A phenylalanine set in a strand among glutamates and aliphatic residues is the most distinctive feature of the site examined here. The target is a bacterial DUF3126 domain-containing protein, possibly a single domain of it, and the binder is a nanobody of 122 residues.

The target sequence is: MNADEIKKLDNYFKTIFQNSALQVKARPKKDDSCEVYIRDEFLGIIYRDEDEDELSYNFSMAILDVDLEN

The starting design is: QVQLVESGGGLVQAGGSLRLSCAASGSFSHILAQGWYRQAPGKQRELVAVIARIGRKKYADSVEGRSTISSDNAKNTVYLQLSSLKPEDTAVYYCNAYILGDDGYPRAYEYWGQGTQVTVSS

Here is the predicted structure of the unmutated complex.
């Protein structure tokens, strides 16, 4: 994924979640995905999905039982 | 492909302290949560401490106030500092971790170490 894609996704996440602490970062060795952080804490992965000439992006975040405990 | 290796166990006198370490190695993307459990002879394995994302921590009542869990993400290592040790803290201590693979599938898997013995003498 190129720098322009990363920046667009970064702006989108900050906007849709209304949270400037969210960051979308490139994966140096994987060009089909990028990573989402909040204040340098890893949240999940955005996968680039190009199927039948349609481009979309899918965000996946593994949420553990321990993440849901108080 | 992922291995967890505990270290830092041993024999210590009551009132003493130990620092346990658990390093993750192998091929993976990110560690999402890490924990310590213990099992004394003839007892069930019990939680000691867990650390999750955004600095969330939980301690078992039996060690609260005398234990600290922490992580070093650069070294893929979790630590458990135990102080004011008691003979009832004698057990095999196991680390576990929930780790996201690097195969593109968005699922975390649970891994366990082989354990390290802690013996507290009176």

Numbering is sequential along each chain and follows no antibody scheme. Every structure and outcome described here is a computed view of the interface, not a laboratory measurement. Each trial introduces substitutions into the baseline, the best design so far, and is compared with it.

The first trial is L32V+I54L. Binder residue L32, in CDR1, rests on the target's phenylalanine, F42, while I54, in CDR2, lies against the target's E41 and hydrogen-bonds to it through its own backbone. The variant is predicted to associate with the target less readily than the baseline. L54 keeps the contacts with E41, but V32 leaves F42 for the target's L64. The shorter side chain may fail to reach the ring, although neither substitution is isolated.

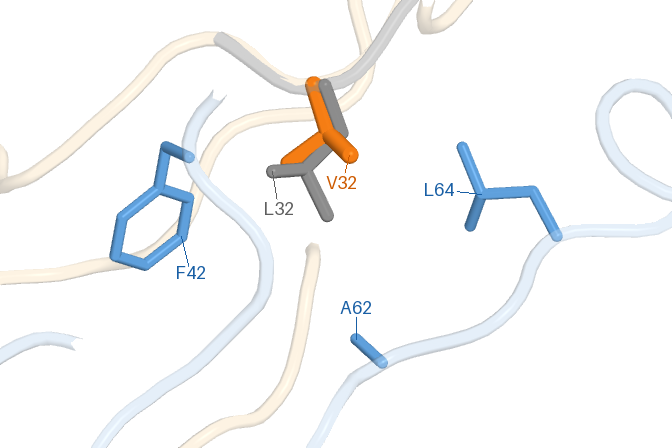
L32V beside target residues F42, A62 and L64, with the old side chain in gray, the new one in orange and the target's residues in blue. Only one of the repeated predictions is pictured each time, with dashes for its possible hydrogen bonds; a bond that most other predictions lack is treated as absent in the text.

R53N replaces a CDR2 arginine that touches the target's E41, hydrogen-bonds to the backbone of L43 and A62, and forms a salt bridge with D67. Once it is introduced, the nanobody becomes a weaker binder in the prediction. N53 bonds only to the backbone of F42, and the neighboring I54 loses its bond to E41. Asparagine is apparently too short to link these parts of the target, and it has no charge to offer D67.

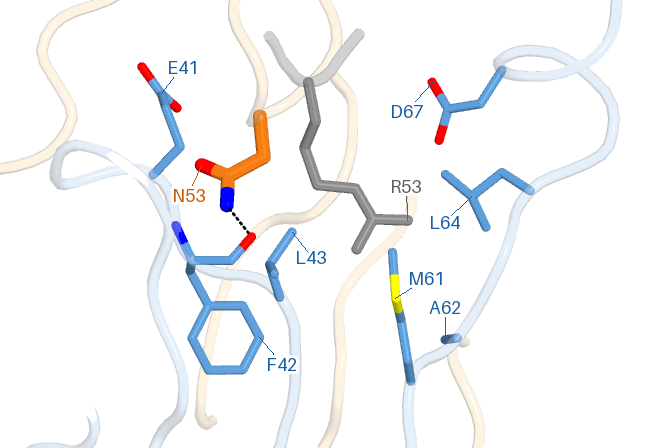
R53N among target residues E41, F42, L43, A62 and D67.

H30V+I54D alters a CDR1 histidine that hydrogen-bonds to the target's E35 and lies against E35 and F42, together with the isoleucine beside E41. The variant is expected to bind far less strongly. It cannot be placed reliably on the target, so its contacts are unknown. An aspartate near E41 could be repelled, and valine cannot reproduce the histidine's hydrogen bond.

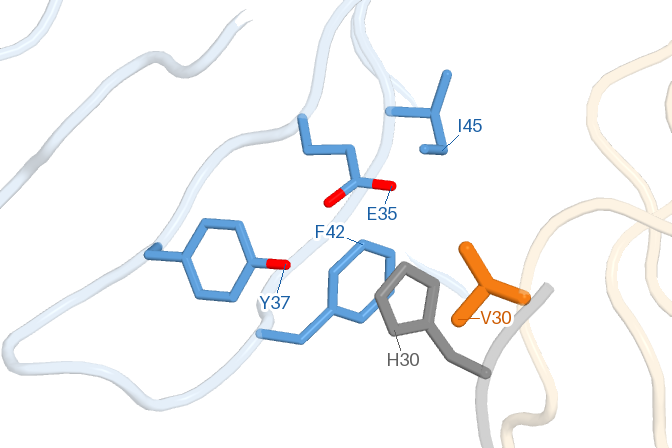
H30V with target residues E35, Y37, F42 and I45.

R56K exchanges one basic residue for another in CDR2, where the arginine hydrogen-bonds to the backbone of the target's E69. The variant is predicted to associate about as readily as the baseline, and it is not retained. K56 bonds to the backbone of V66, D67 and E69. Either positive side chain seems able to serve this stretch of backbone.

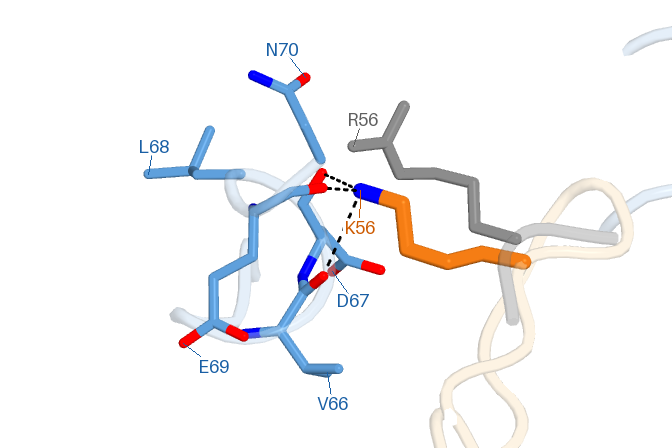
R56K alongside the target segment from V66 to N70.

S29V concerns a CDR1 serine that only grazes the target's R27 and E35. With this substitution the nanobody becomes a tighter binder in the model, and the variant is adopted as the baseline. V29 sits against E35, F42 and I45, probably supplying nonpolar surface that serine lacks. Elsewhere, the binder's L32 reaches L64, and its D102 trades a backbone bond to K30 for salt bridges with R27 and K30.

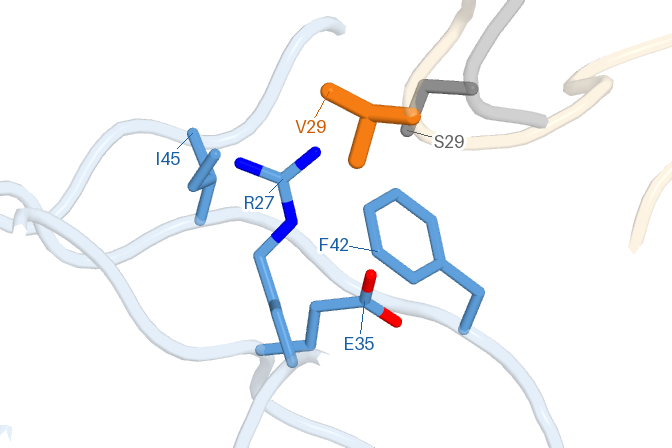
S29V with target residues R27, E35, F42 and I45.

A52L enlarges a CDR2 alanine in contact with the target's V66. The variant is expected to bind about as strongly, and the baseline stands. L52 still touches V66, but the binder's V50 no longer does, and R53 loses its bond to the L43 backbone. The added bulk appears to displace existing contacts without finding a new partner.

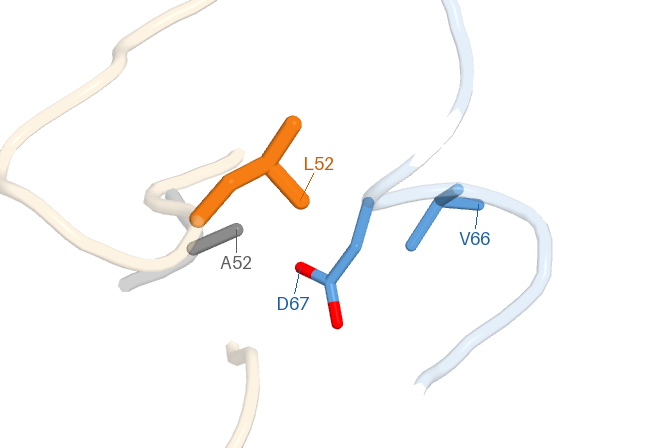
A52L next to target residues V66 and D67.

L100V+A108Y changes two CDR3 residues: L100 rests on the target's F42 and I45, whereas A108 merely brushes L64. The predicted association is weaker than that of the baseline. Y108 settles against A62 and L64, but V100 retains only F42, and V50 parts from V66. The loss of I45 may outweigh what the tyrosine adds, though the two effects cannot be separated.

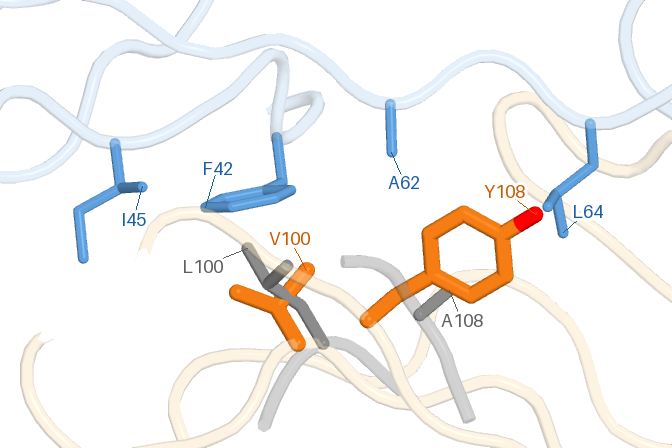
L100V+A108Y with target residues F42, I45, A62 and L64.

L32M+R53L replaces the leucine now spanning the target's F42 and L64, and the arginine bonded to L43, A62 and D67. Together they make the nanobody a weaker predicted binder. M32 keeps both partners and adds A62, but L53 scarcely meets F42 and D67, and binder contacts with V66 and I45 lapse. The earlier R53N result points to the missing arginine, whose polar bonds leucine cannot make.

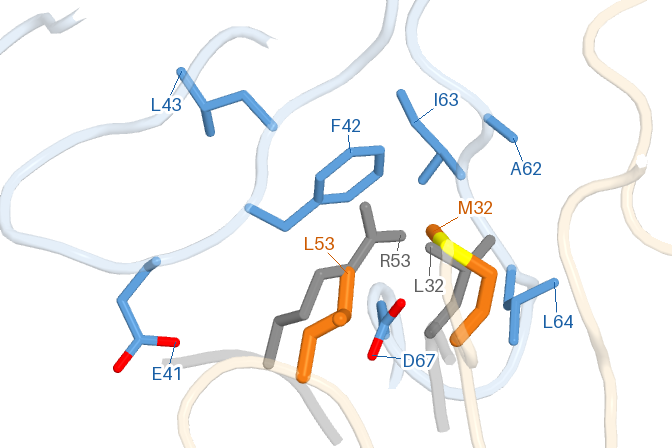
L32M+R53L among target residues F42, L43, A62, L64 and D67.

L32F+L100V modifies two leucines that share the target's F42, with L32 also touching L64 and L100 also touching I45. The variant is expected to bind far less strongly, and no dependable arrangement of the complex emerges. A rigid ring at position 32 might crowd F42 while the valine withdraws support, but there are no contacts against which to check this.

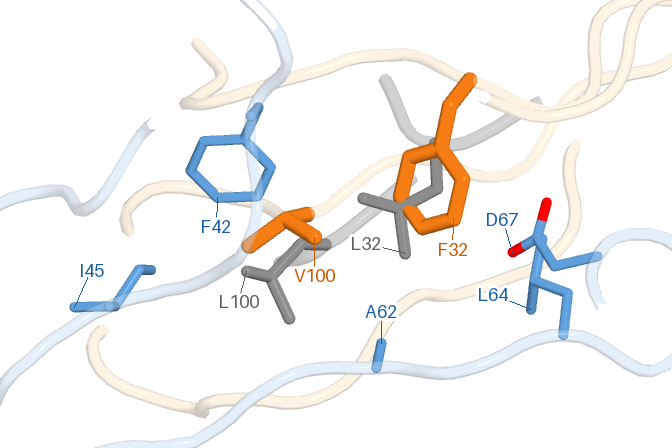
L32F+L100V with target residues F42, I45, A62 and L64.

Y98R+P106G lies within CDR3, where Y98 leans on the target's L64 and P106 on S60. The variant is predicted to associate more readily and becomes the baseline. R98 preserves the L64 contact and adds a salt bridge to D65. G106 hardly touches the target, but the binder's G104 gains a backbone bond to Y47, while V50 and A52 leave V66. Both the new charge pair and a more flexible loop are plausible causes.

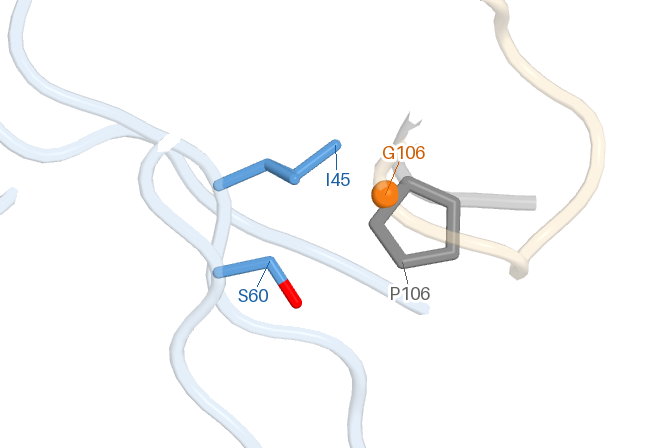
P106G near target residues I45 and S60.

L100A truncates the leucine lying across the target's F42 and I45. Once it is introduced, the modelled binding becomes weaker. A100 touches F42 alone, V29 loses E35, and the G104 bond to Y47 disappears, although V50 and A52 regain V66. This single substitution suggests that position 100 needs enough length to reach I45, consistent with both variants carrying L100V.

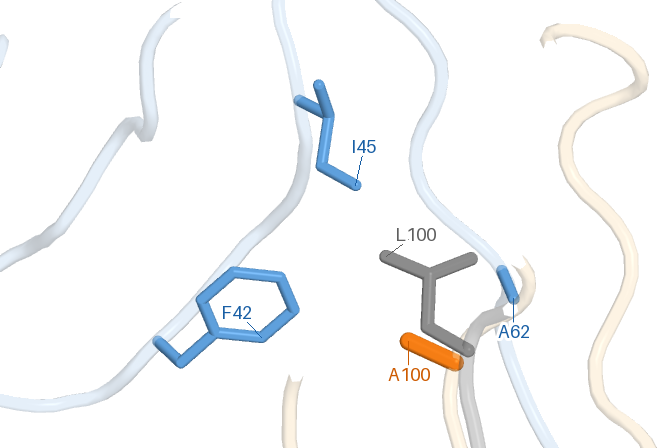
L100A with target residues F42, I45 and A62.

A33V+G106F enlarges two small residues with only glancing contacts, A33 in CDR1 near the target's L64 and V66, and G106 near Y47, S60 and A62. The variant is expected to bind far less strongly. V33 meets V66 and F106 meets Y47 and S60, yet L100 loses I45, V29 loses E35 and G104 loses its bond to Y47. Bulk at either position may push the loops out of place.

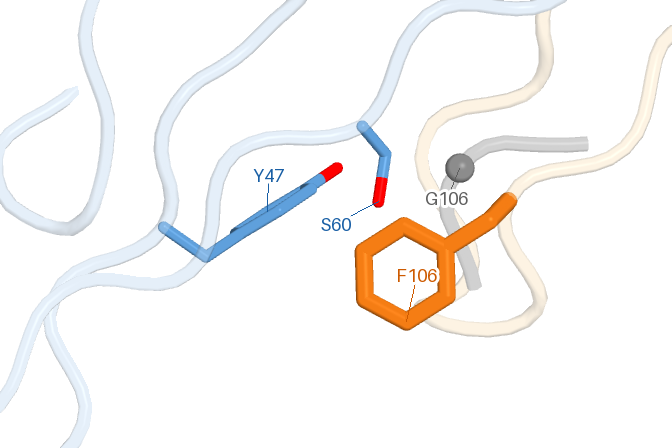
G106F beside target residues Y47 and S60.

D102L removes a CDR3 aspartate that forms salt bridges with the target's R27 and K30 and a hydrogen bond with Y47. The variant is predicted to associate far less readily than the baseline. L102 makes only marginal contact with R27, and the backbone bond to Y47 shifts from G104 to G106. This basic corner of an otherwise largely acidic and nonpolar site seems to require a negative partner.

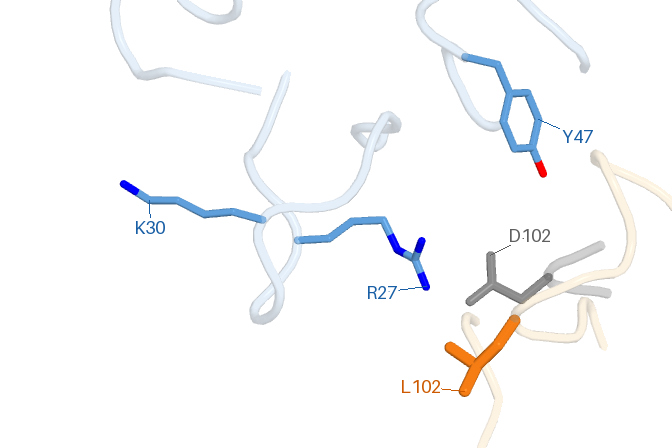
D102L with target residues R27, K30 and Y47.

G104P alters the CDR3 glycine whose backbone hydrogen-bonds to the target's Y47. The substitution yields a weaker binder in the prediction. P104 just skims Y47, the binder's D103 takes over the bond, and V29 and L100 lose E35 and I45, respectively. Proline restricts the backbone and lacks an amide hydrogen, either of which could disturb the loop.

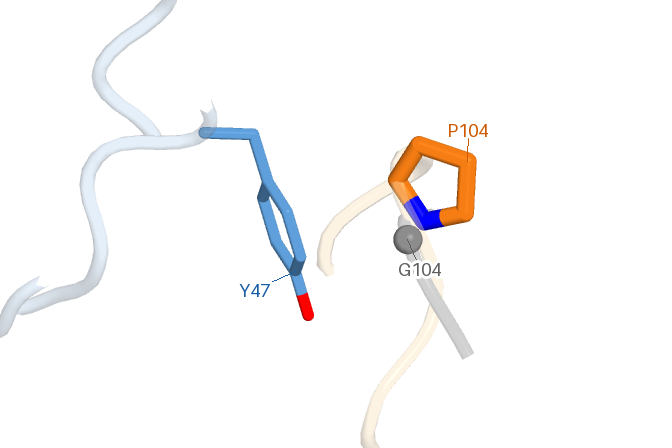
G104P next to target residue Y47.

I54F+R56K returns to CDR2, where I54 contacts the target's E41 and R56 now bonds to the backbone of V66 and E69. The variant is expected to bind more strongly and is carried forward. F54 keeps the backbone bond to E41 and spreads across I38, E41 and L43. K56 lies against D67 and bonds to the backbone of D67 and E69, while V50 and A52 recover V66. Since R56K alone made little difference on an earlier baseline, the ring's wider nonpolar contact is the likelier cause.

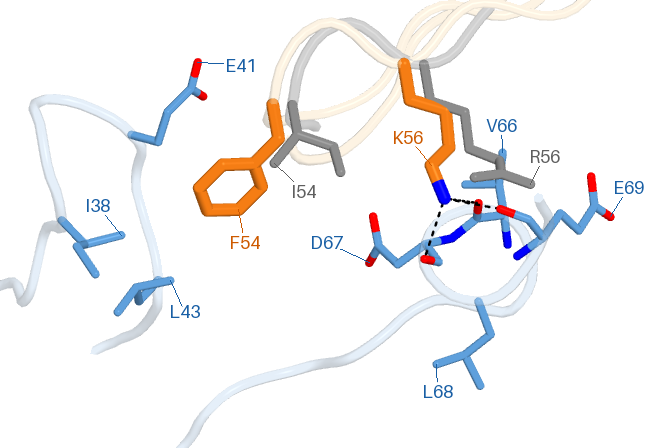
I54F+R56K with target residues I38, E41, L43, D67 and E69.

V29K+K56R changes the valine resting on the target's F42 and I45, and the lysine beside D67 and E69. The variant is predicted to associate far less readily. K29 forms a salt bridge with E35 but gives up both nonpolar partners, and D102 and G104 lose their bonds to Y47. R56 keeps the lysine's backbone bonds. As arginine and lysine were earlier interchangeable there, the charge at position 29 is the more probable liability.

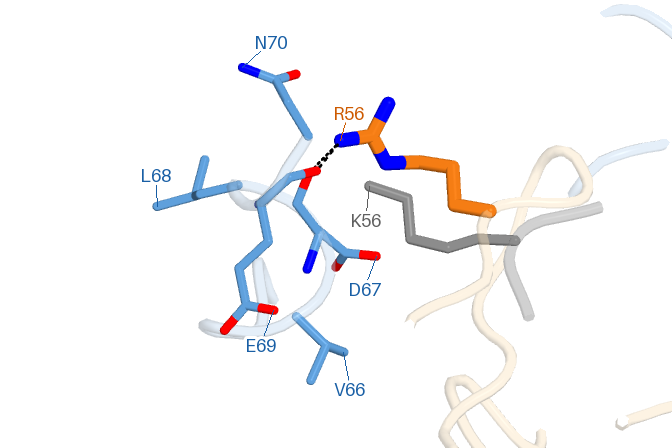
K56R alongside the target segment from V66 to N70.

R53P replaces the arginine that now bonds to the target backbone at F42, L43 and A62 and pairs with D67. With proline in its place, the nanobody becomes a weaker computed binder. P53 has only slight contact with E41 and D67, and F54 slips off L43. Like asparagine and leucine, proline lacks the long, charged side chain that this position appears to need.

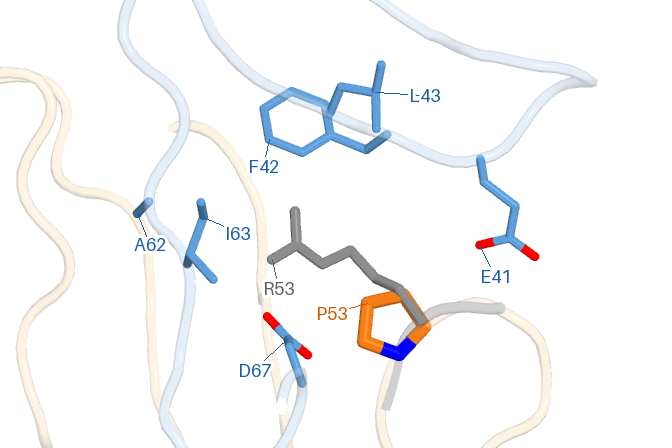
R53P among target residues E41, F42, L43, A62 and D67.

H30Y+F54K alters the histidine against the target's F42 and the phenylalanine covering I38, E41 and L43. The variant is expected to bind far less strongly. Y30 still touches F42, but K54 abandons those partners and only brushes F42 and D67. The binder's L32 also leaves F42, and V50 and A52 leave V66. Lysine is plausibly a poor match for I38 and L43, despite the nearby glutamate, though the tyrosine may contribute.

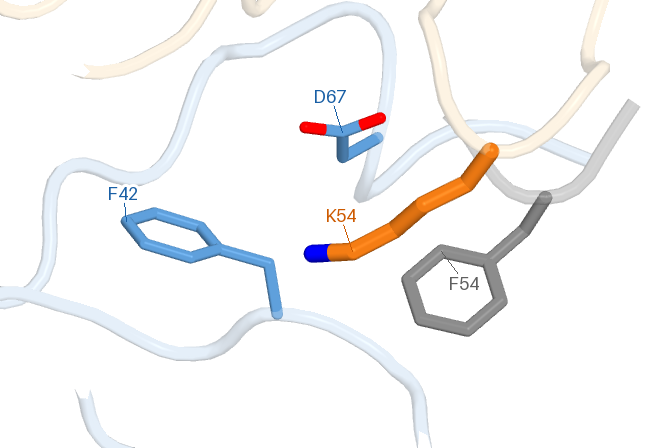
F54K near target residues F42 and D67, with the old binder laid onto the new pose.

F54W+L100R enlarges both the ring over the target's I38, E41 and L43 and the side chain over F42 and I45. The variant is predicted to associate less readily than the baseline. W54 keeps its partners, adds R39 and bonds to the I38 backbone, while R100 keeps F42 and I45 and bonds to S60. Contacts with V66 and the R53 bond to L43 are lost, but with so much gained, the contacts do not clearly explain the result.

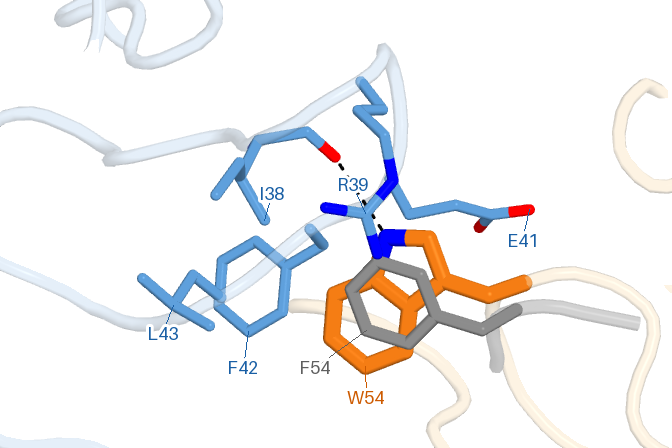
F54W with target residues I38, R39, E41, F42 and L43.

The best design overall carries S29V+I54F+R56K+Y98R+P106G. Its interface is modelled with confidence, and it is predicted to bind far better than the starting design.

Its sequence is: QVQLVESGGGLVQAGGSLRLSCAASGSFVHILAQGWYRQAPGKQRELVAVIARFGKKKYADSVEGRSTISSDNAKNTVYLQLSSLKPEDTAVYYCNARILGDDGYGRAYEYWGQGTQVTVSS

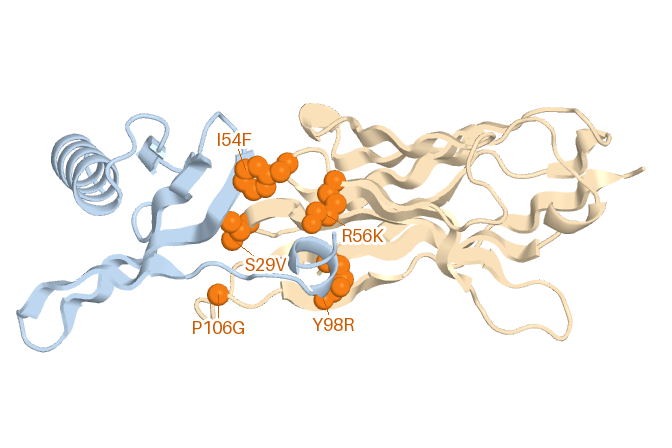
The whole final complex, with the target in pale blue, the binder in pale orange and the side chains that differ from the start as orange spheres.

The predictions favor a binder that surrounds the target's F42, I45 and L64 with moderately sized, uncharged side chains, supplied here by V29, H30, L32 and L100. They also favor a phenylalanine at binder position 54 over I38 and L43, although it is tested only alongside R56K. Around these nonpolar contacts, the preferred charges complement the target: D102 faces R27 and K30, R53 links D67 to the nearby backbone, and K58 pairs with E69. R98 meets D65, though its benefit is inseparable from that of P106G. Position 56 accepts lysine or arginine, and glycines at 104 and 106 appear to suit the loop near Y47.

The predictions disfavor replacing R53 or D102 with neutral residues, shortening L100 and placing proline at 104. Less certainly, because the evidence comes from paired substitutions, they argue against charge at 29 or 54 and against added bulk at 33 or 106, even where the new side chain makes contacts of its own.